# Antibody Fv mutations against a Paracoccaceae antitoxin protein

The target was the antitoxin Xre/MbcA/ParS-like toxin-binding domain-containing protein from Paracoccaceae.

Target sequence: MDQLIAEIEVYTAARGISPQNLLRKVINAPWGQWQKWKDGTSSPTMIIADKLRDFMVANPAVETPEDAT

Starting Fv, numbered sequentially along each chain: VH: EVQLVESGAEVKKPGASVKVSCKASGYTFTDFGIHWVRQAPGQRLEWMGWINPYNGVTKYSQKFQDRVTITRDTSASTAYMELSSLRSEDTAIYYCARDLDDHDSDDNDLDKLTIYYWGQGTLVTVSS VL: QSALTQPASVSGSPGQSITISCTGTSSLFGRRYQISWFQQHPGKAPKLMLYDVSKRPSGVSSRFSGSKSGNTASLTISGLQAEDEADYYCSSSRRGVGSVFGGGTKLTVL

Here is the predicted structure of the unmutated complex.
Amino acid sequence: MDQLIAEIEVYTAARGISPQNLLRKVINAPWGQWQKWKDGTSSPTMIIADKLRDFMVANPAVETPEDAT
Amino acid sequence: EVQLVESGAEVKKPGASVKVSCKASGYTFTDFGIHWVRQAPGQRLEWMGWINPYNGVTKYSQKFQDRVTITRDTSASTAYMELSSLRSEDTAIYYCARDLDDHDSDDNDLDKLTIYYWGQGTLVTVSS
Amino acid sequence: QSALTQPASVSGSPGQSITISCTGTSSLFGRRYQISWFQQHPGKAPKLMLYDVSKRPSGVSSRFSGSKSGNTASLTISGLQAEDEADYYCSSSRRGVGSVFGGGTKLTVL
Repeated sequence: MDQLIAEIEVYTAARGISPQNLLRKVINAPWGQWQKWKDGTSSPTMIIADKLRDFMVANPAVETPEDAT
Repeated sequence: EVQLVESGAEVKKPGASVKVSCKASGYTFTDFGIHWVRQAPGQRLEWMGWINPYNGVTKYSQKFQDRVTITRDTSASTAYMELSSLRSEDTAIYYCARDLDDHDSDDNDLDKLTIYYWGQGTLVTVSS
Repeated sequence: QSALTQPASVSGSPGQSITISCTGTSSLFGRRYQISWFQQHPGKAPKLMLYDVSKRPSGVSSRFSGSKSGNTASLTISGLQAEDEADYYCSSSRRGVGSVFGGGTKLTVL
């Protein structure tokens, strides 16, 4: 869990969004879900963690050449 | 209910600085970006900059980057915009505004942002 | 000069349809840019009427519609009403770059 939290924080900082916004976009998370993961009062399933990682890989924070212009 | 409440009107002399506050309520403050947009009397809207309240990272328009500082206090759910070296041309209404939550968008592009909630505006008058 | 060009004014009679244009560069109309329209009554903060070219936020009348062709976005108001008299701004926005607003269009309902 701590590794996924760190990956999400790095990714969202580079994209200029909040971690909660990423969770809402990718998994339609209820409000407050990010805080529950950080507090340790809940955790993602492996399927959910994989979905988030797959999304971040498919949508890299580094701008493509077409978008840099 | 999402609300953004700004500090009261200010009267300043040229060369001074002004700091406008924007207190957010009705949502988790760190979840959404805060924009600052100004409007001089009878003029168009001008975007000044933005802050990610989760981490404090900012982006400024090129026009204002040398004079504007945007900050936040997460414990107070409050964003701030400070404009220095004021001139008469800086007389304007200064708005804070928050992004729309559009998680239902078909586009997986996270770069699109939409300003949706606005504060009531703060009149700053710069005169000698 | 604004990078997004709007007519200074448009007018129409109650019940008519009017269209306000917003023209910019190819970069401002790129796929990663958000195209929005705002309505502003005197003394009030702007109100979001359309985003993503043509989507209406909750509570905005279906009389407001939007389209894009090339580097021009259009706001159309059908069934014009007296309360539609306001200033209208288009914008183009991208996270990490910022927002650009058009010069505004004053709509008069005669």

All structures and effects here were computed, and none was measured.

## VH N108S and VL R31W

VH N108 packed against target F55, while VL R31 grazed target D67. Predicted binding was weaker than for the starting design, which remained the current lead. S108 only brushed target K25 and W31 on VL found no stable partner, so losing the F55 packing may have contributed.

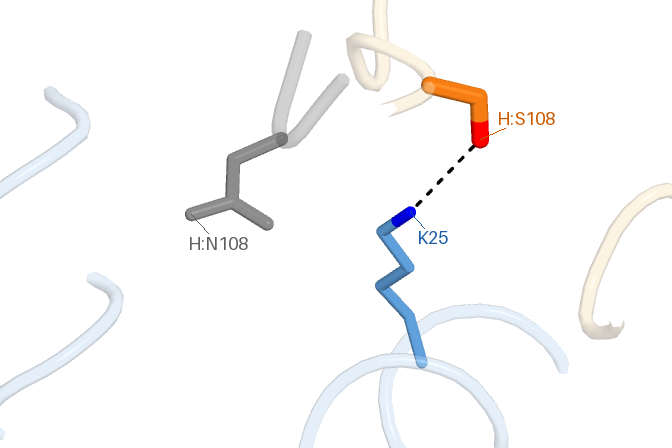
VH N108S near target K25, with the old binder overlaid on the new pose: old side chain gray, new orange, target blue. Here and below, any dashes link polar atoms that lie close in one sampled model; the text goes by what most predictions agree on, which may be fewer bonds.

## VH H103F/L113F

VH H103 hydrogen-bonded to target R24 and N28 and packed against R24; VH L113 had no lasting contact. The predicted effect was positive, and this mutant became the current lead. F103 gave up the hydrogen bonds and only skimmed those residues, and F113 stayed off the target. The contacts do not explain the gain.

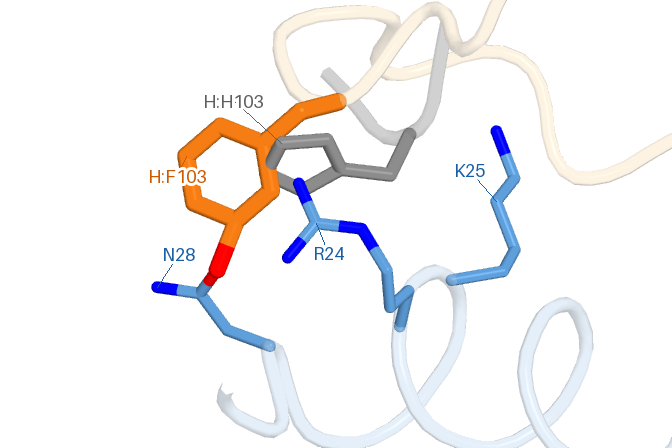
VH H103F with target R24, K25 and N28.

## VH N108L/D109S and VL G96M

VH N108 lay against target F55, VH D109 grazed target R15, and VL G96 made no stable contact. Predicted affinity was higher, so all three mutations were carried forward.

VL M96 now packed on target R15 and G16, plausibly covering surface that glycine could not reach, while L108 and S109 had no steady partners. VH Y54 added packing on target W34, though VH D107 lost its bond to target K25 and VH L110 left target Y11.

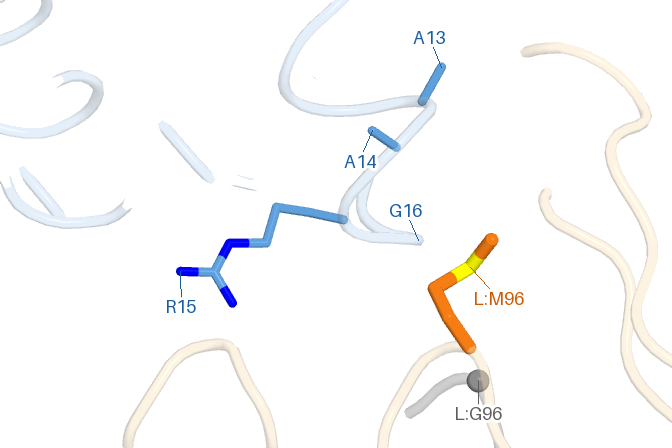
VL G96M with target A13, A14, R15 and G16.

## VH N52T/F103Y/L110P

VH N52 hydrogen-bonded to the target I17 backbone, F103 now rested on target N21, and L110 packed against target R15, I17, K25 and F55. The combination was predicted to be deleterious.

T52 lost the backbone bond, and P110 kept only R15 and F55. These losses probably outweighed Y103's hydrogen bond to N21 and packing on K25.

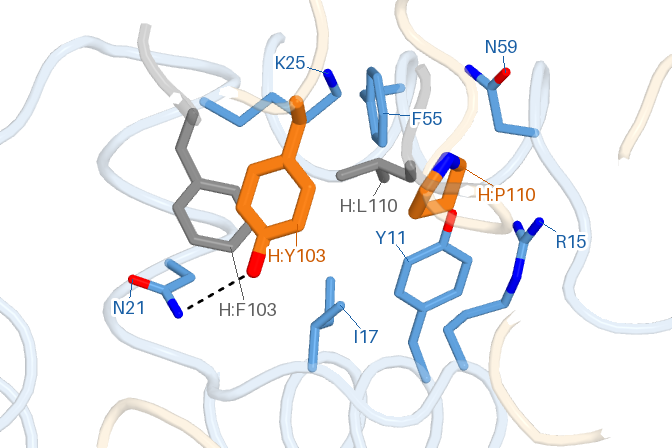
VH L110P/F103Y with target Y11, R15, I17, N21, K25, F55 and N59.

## VH N52E/Y54G

VH N52 bonded to the target I17 backbone. VH Y54 hydrogen-bonded to target E9 and W34 and packed against both, as well as P19. Predicted binding was much weaker.

E52 bonded to target S18 instead, G54 barely reached target W31, and VH D31 lost its bond to target N21. Tyrosine supplies both a packing surface and a hydroxyl, so removing it was probably costly.

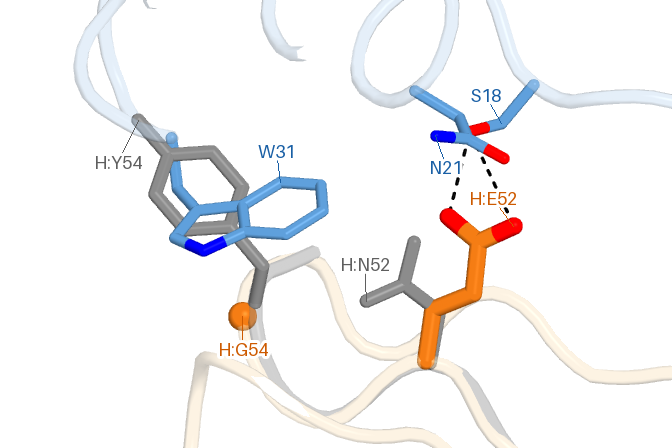
VH N52E/Y54G with target S18, N21 and W31, the old binder overlaid on the new pose.

## VH D106A and VL R95K

VH D106 lightly touched target K25, and VL R95 packed on target I17. The predicted effect was negative. A106 had no stable contact, while K95 kept the I17 packing and the positive charge. These small contact changes offer no clear explanation.

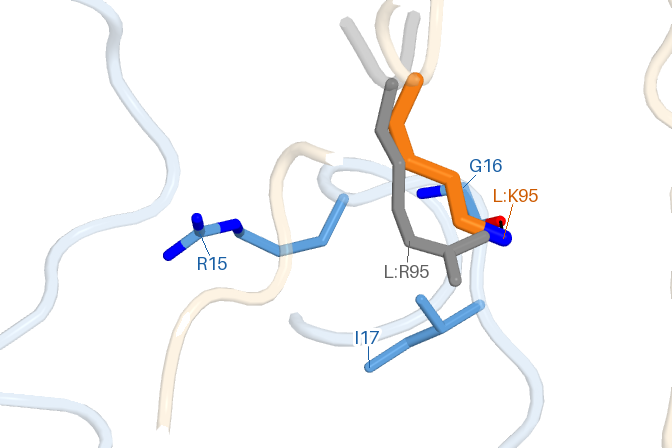
VL R95K with target R15, G16 and I17.

## VH Y54K/L110I and VL R32H

VH Y54 held target E9, P19 and W34, VH L110 covered the patch around target I17 and F55, and VL R32 formed a salt bridge with target D67. Predicted affinity was far lower. No reliable binding geometry emerged, perhaps because three separate attachment points changed together.

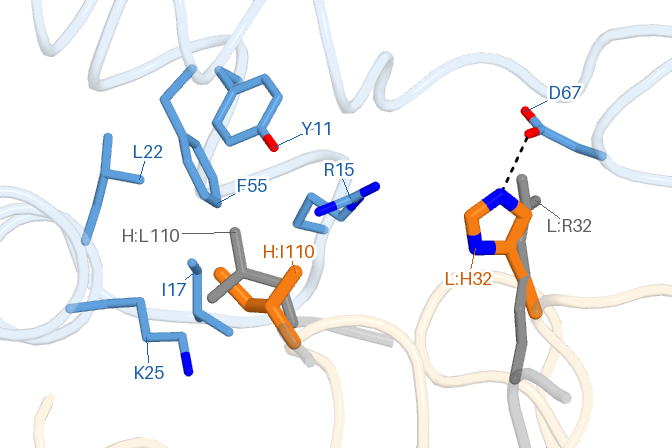
VH L110I and VL R32H with target Y11, R15, I17, L22, K25, F55 and D67.

## VH D31L/F103L/L110W

VH D31 made backbone hydrogen bonds with target S18 and N21 and packed on target Q20 and W31. F103 touched target N21, and L110 occupied the I17/F55 patch. This mutant was predicted to be strongly deleterious. Its placement was uncertain; tryptophan may have been too bulky, but the other mutations could equally have been responsible.

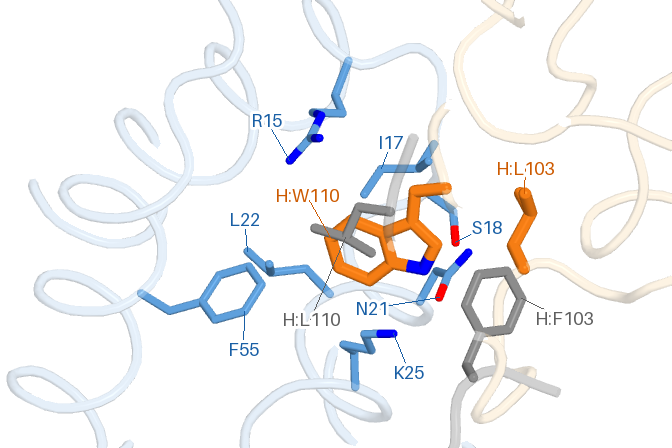
VH L110W/F103L with target R15, I17, S18, N21, L22, K25 and F55.

## VH N55R/F103Y/S105N

VH N55 grazed target A13, F103 packed on target N21, and S105 made a backbone hydrogen bond with target K25. Predicted binding came out far weaker.

R55 gained a salt bridge to target E9, and Y103 packed on target R24, K25 and W31, but N105 lost its hold. The K25 bond may have mattered more than the additions, though the contacts hardly explain so large a drop.

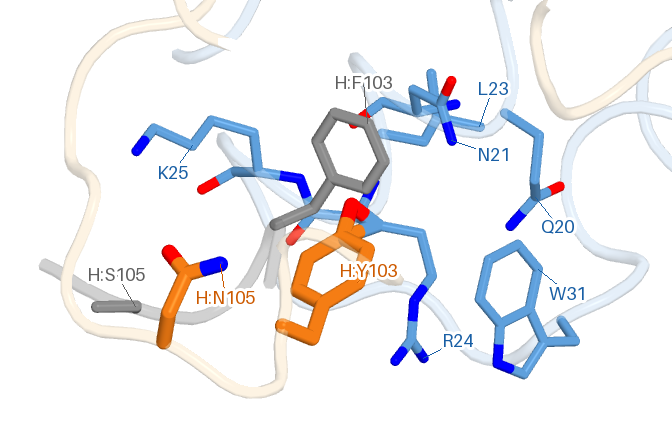
VH F103Y/S105N with target Q20, N21, L23, R24, K25 and W31.

## VH N55L/D106E

VH N55 and D106 made only glancing contact, with target A13 and K25 respectively. The predicted effect was strongly negative.

L55 packed on target I17 and S18, and E106 made a backbone bond with K25, but the whole pose shifted. VH D31 lost target S18, Q20 and N21, which new contacts from VH N52, Y54 and D104 apparently could not offset.

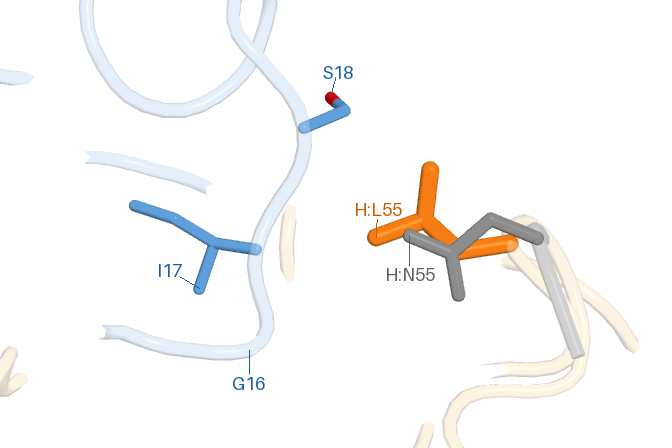
VH N55L with target G16, I17 and S18, the old binder overlaid on the new pose.

## VH Y54G/L108D

VH Y54 engaged target E9, P19 and W34, whereas L108 had no steady partner. Predicted affinity was much lower. The complex could not be modelled confidently, and this further setback with G54 pointed toward the missing tyrosine.

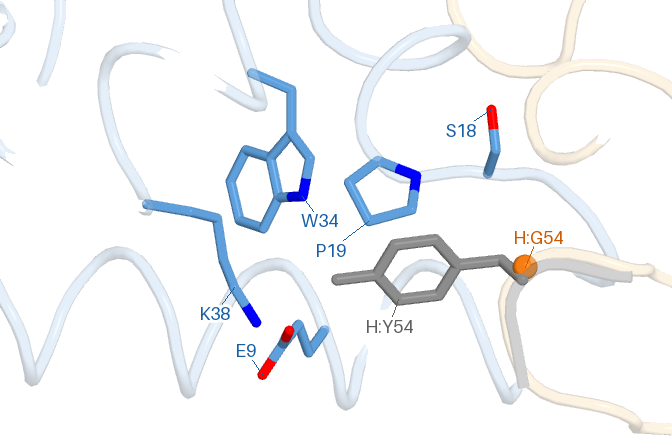
VH Y54G with target E9, S18, P19, W34 and K38, the mutant overlaid on the earlier pose.

## VH L110M and VL R94Q/R95M

VH L110 sat in the target's I17/F55 patch, VL R94 brushed target D67, and VL R95 packed on I17. Together the mutations were predicted to be highly deleterious. There was no dependable pose to inspect, but removing positive charge near the target's acidic tail may have hurt.

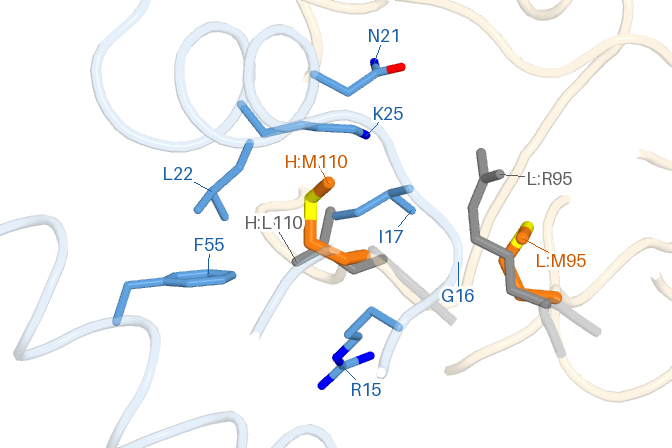
VH L110M and VL R95M with target R15, G16, I17, N21, L22, K25 and F55.

## VH D31S/F103M/L108E

VH D31 contacted target S18, Q20, N21 and W31, F103 lay on N21, and L108 had no stable contact. The mutant was predicted to be about neutral, and the current lead stayed.

S31 kept the S18 backbone bond and W31 packing, M103 packed on target R24, and E108 remained unengaged. New bonds from VH T30 to target Q20 and VH D102 to target K25 may have balanced the losses.

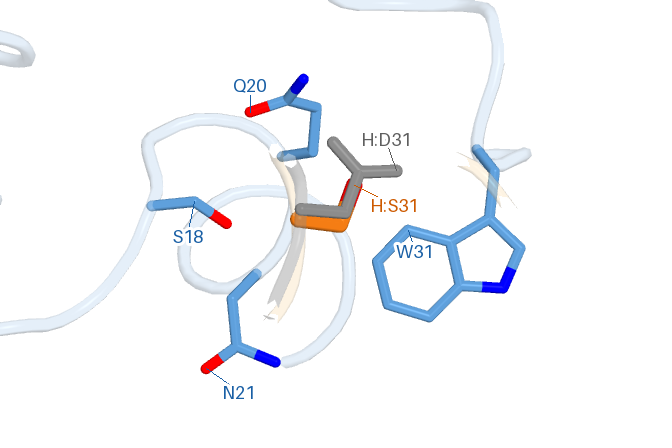
VH D31S with target S18, Q20, N21 and W31.

## VH F32S/Y54R and VL M96D

VH F32 packed on target W31, VH Y54 on target E9, P19 and W34, and VL M96 on target R15 and G16. Predicted binding was much weaker. No trustworthy pose was found, plausibly because polar or charged groups replaced three packing side chains.

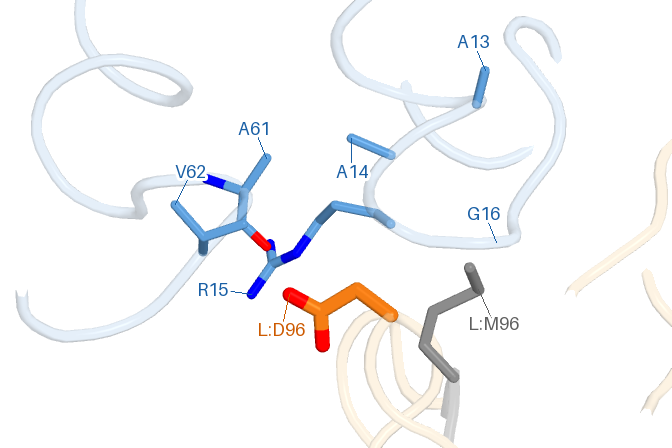
VL M96D with target A13, A14, R15, G16, A61 and V62.

## VH D104H and VL R94L/R95K

VH D104 had no lasting contact, VL R94 grazed target D67, and VL R95 rested on target I17. A large negative effect was predicted. With the binding geometry unresolved, the cause was unclear, although every mutant replacing R95 had fared worse.

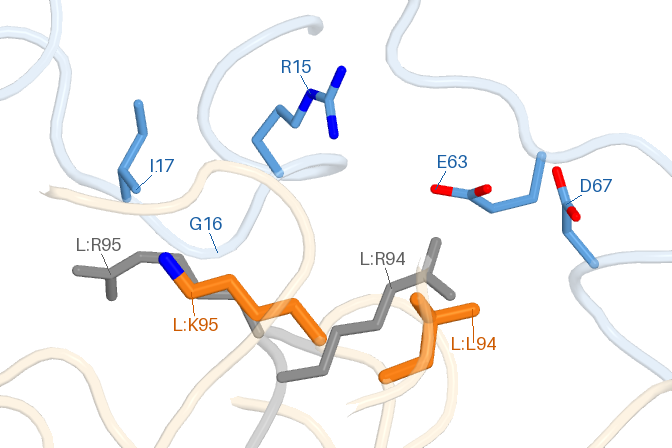
VL R94L/R95K with target R15, G16, I17, E63 and D67.

## VH F32Y/W50Y/D111S

VH F32 packed on target W31, W50 packed on target G16, and D111 formed a salt bridge with target R15. Predicted affinity was far lower.

Y32 kept its packing, Y50 bonded to the G16 backbone, and both S111 and VL R32 engaged target E63. Those polar contacts perhaps failed to replace the broad tryptophan ring or the R15 salt bridge.

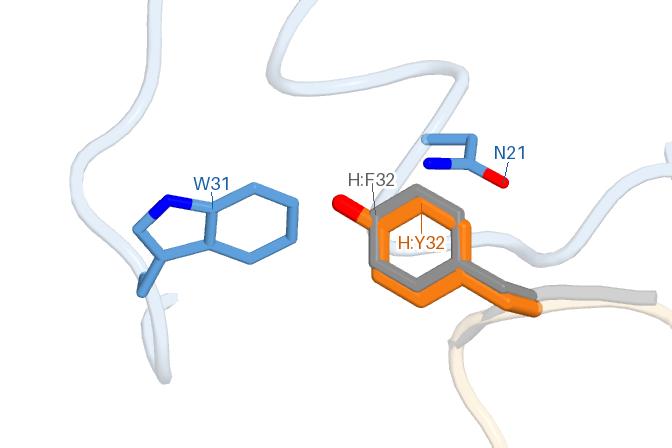
VH F32Y with target N21 and W31.

## VH L100R/L110F and VL Q34S

VH L110 packed on target R15, I17, K25 and F55; VH L100 and VL Q34 had no steady contacts. Predicted binding was stronger, making this mutant the current lead.

F110 kept all those partners and reached target L22, suggesting that a phenyl ring filled the patch better, although R100 and S34 could have helped without touching the target. VH S109 gained a backbone bond with R15, and VL R32 bonded to the target D67 backbone. VH D111 lost its R15 salt bridge, so that pair was not essential here.

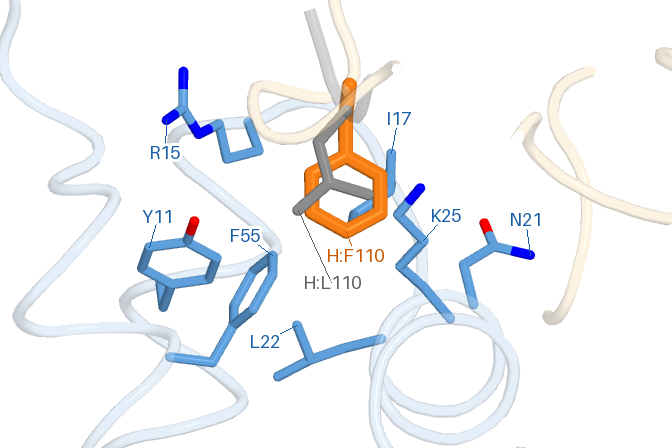
VH L110F with target Y11, R15, I17, N21, L22, K25 and F55.

## VH D106E/S109D

VH D106 skimmed target K25, and S109 made a backbone bond with target R15. The predicted effect was roughly neutral, so neither mutation was kept.

E106 had no stable contact, while D109 kept the bond and added a salt bridge to R15. VH D102 also paired with K25, but VL R32 lost its packing and backbone bond to target D67, possibly cancelling the gains.

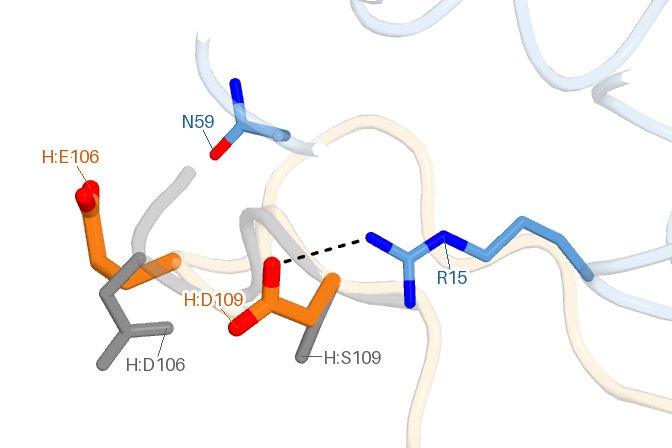
VH D106E/S109D with target R15 and N59.

## What this target wants from a binder

The best design carried VH L100R/H103F/N108L/D109S/L110F/L113F and VL Q34S/G96M. Its predicted binding was much stronger than at the start, with a confidently modelled interface.

Final Fv: VH: EVQLVESGAEVKKPGASVKVSCKASGYTFTDFGIHWVRQAPGQRLEWMGWINPYNGVTKYSQKFQDRVTITRDTSASTAYMELSSLRSEDTAIYYCARDRDDFDSDDLSFDKFTIYYWGQGTLVTVSS VL: QSALTQPASVSGSPGQSITISCTGTSSLFGRRYSISWFQQHPGKAPKLMLYDVSKRPSGVSSRFSGSKSGNTASLTISGLQAEDEADYYCSSSRRMVGSVFGGGTKLTVL

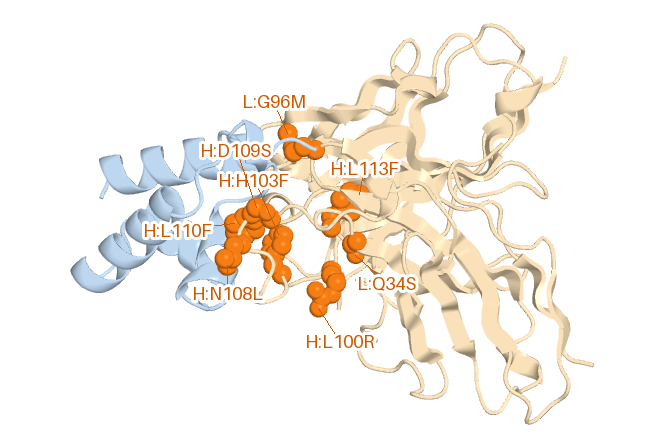
The final complex, with target pale blue, binder pale orange and mutated side chains as orange spheres.

The predictions favored aromatic side chains at separate anchors: VH Y54 against target E9, P19 and W34, VH F110 against target R15, I17, L22, K25 and F55, VH F32 on target W31, and VH W50 on target G16. Every mutant lacking Y54 was far weaker in predicted binding. At VH 110, only phenylalanine appeared in an improved mutant; proline, isoleucine, methionine and tryptophan did not.

They also favored preserving backbone hydrogen bonds: VH D31 with target S18 and N21, VH N52 with target I17, VH D104, S105 and D107 with target K25, and VH S109 with target R15. On VL, arginines at 32 and 94 suited the target's acidic E63/D67 tail, while R95 and M96 covered its R15–I17 stretch.

The predictions argued against replacing those arginines, enlarging VH N55, or trading established packing for an extra polar contact. Because mutations always came in groups, each single-position preference remains an inference.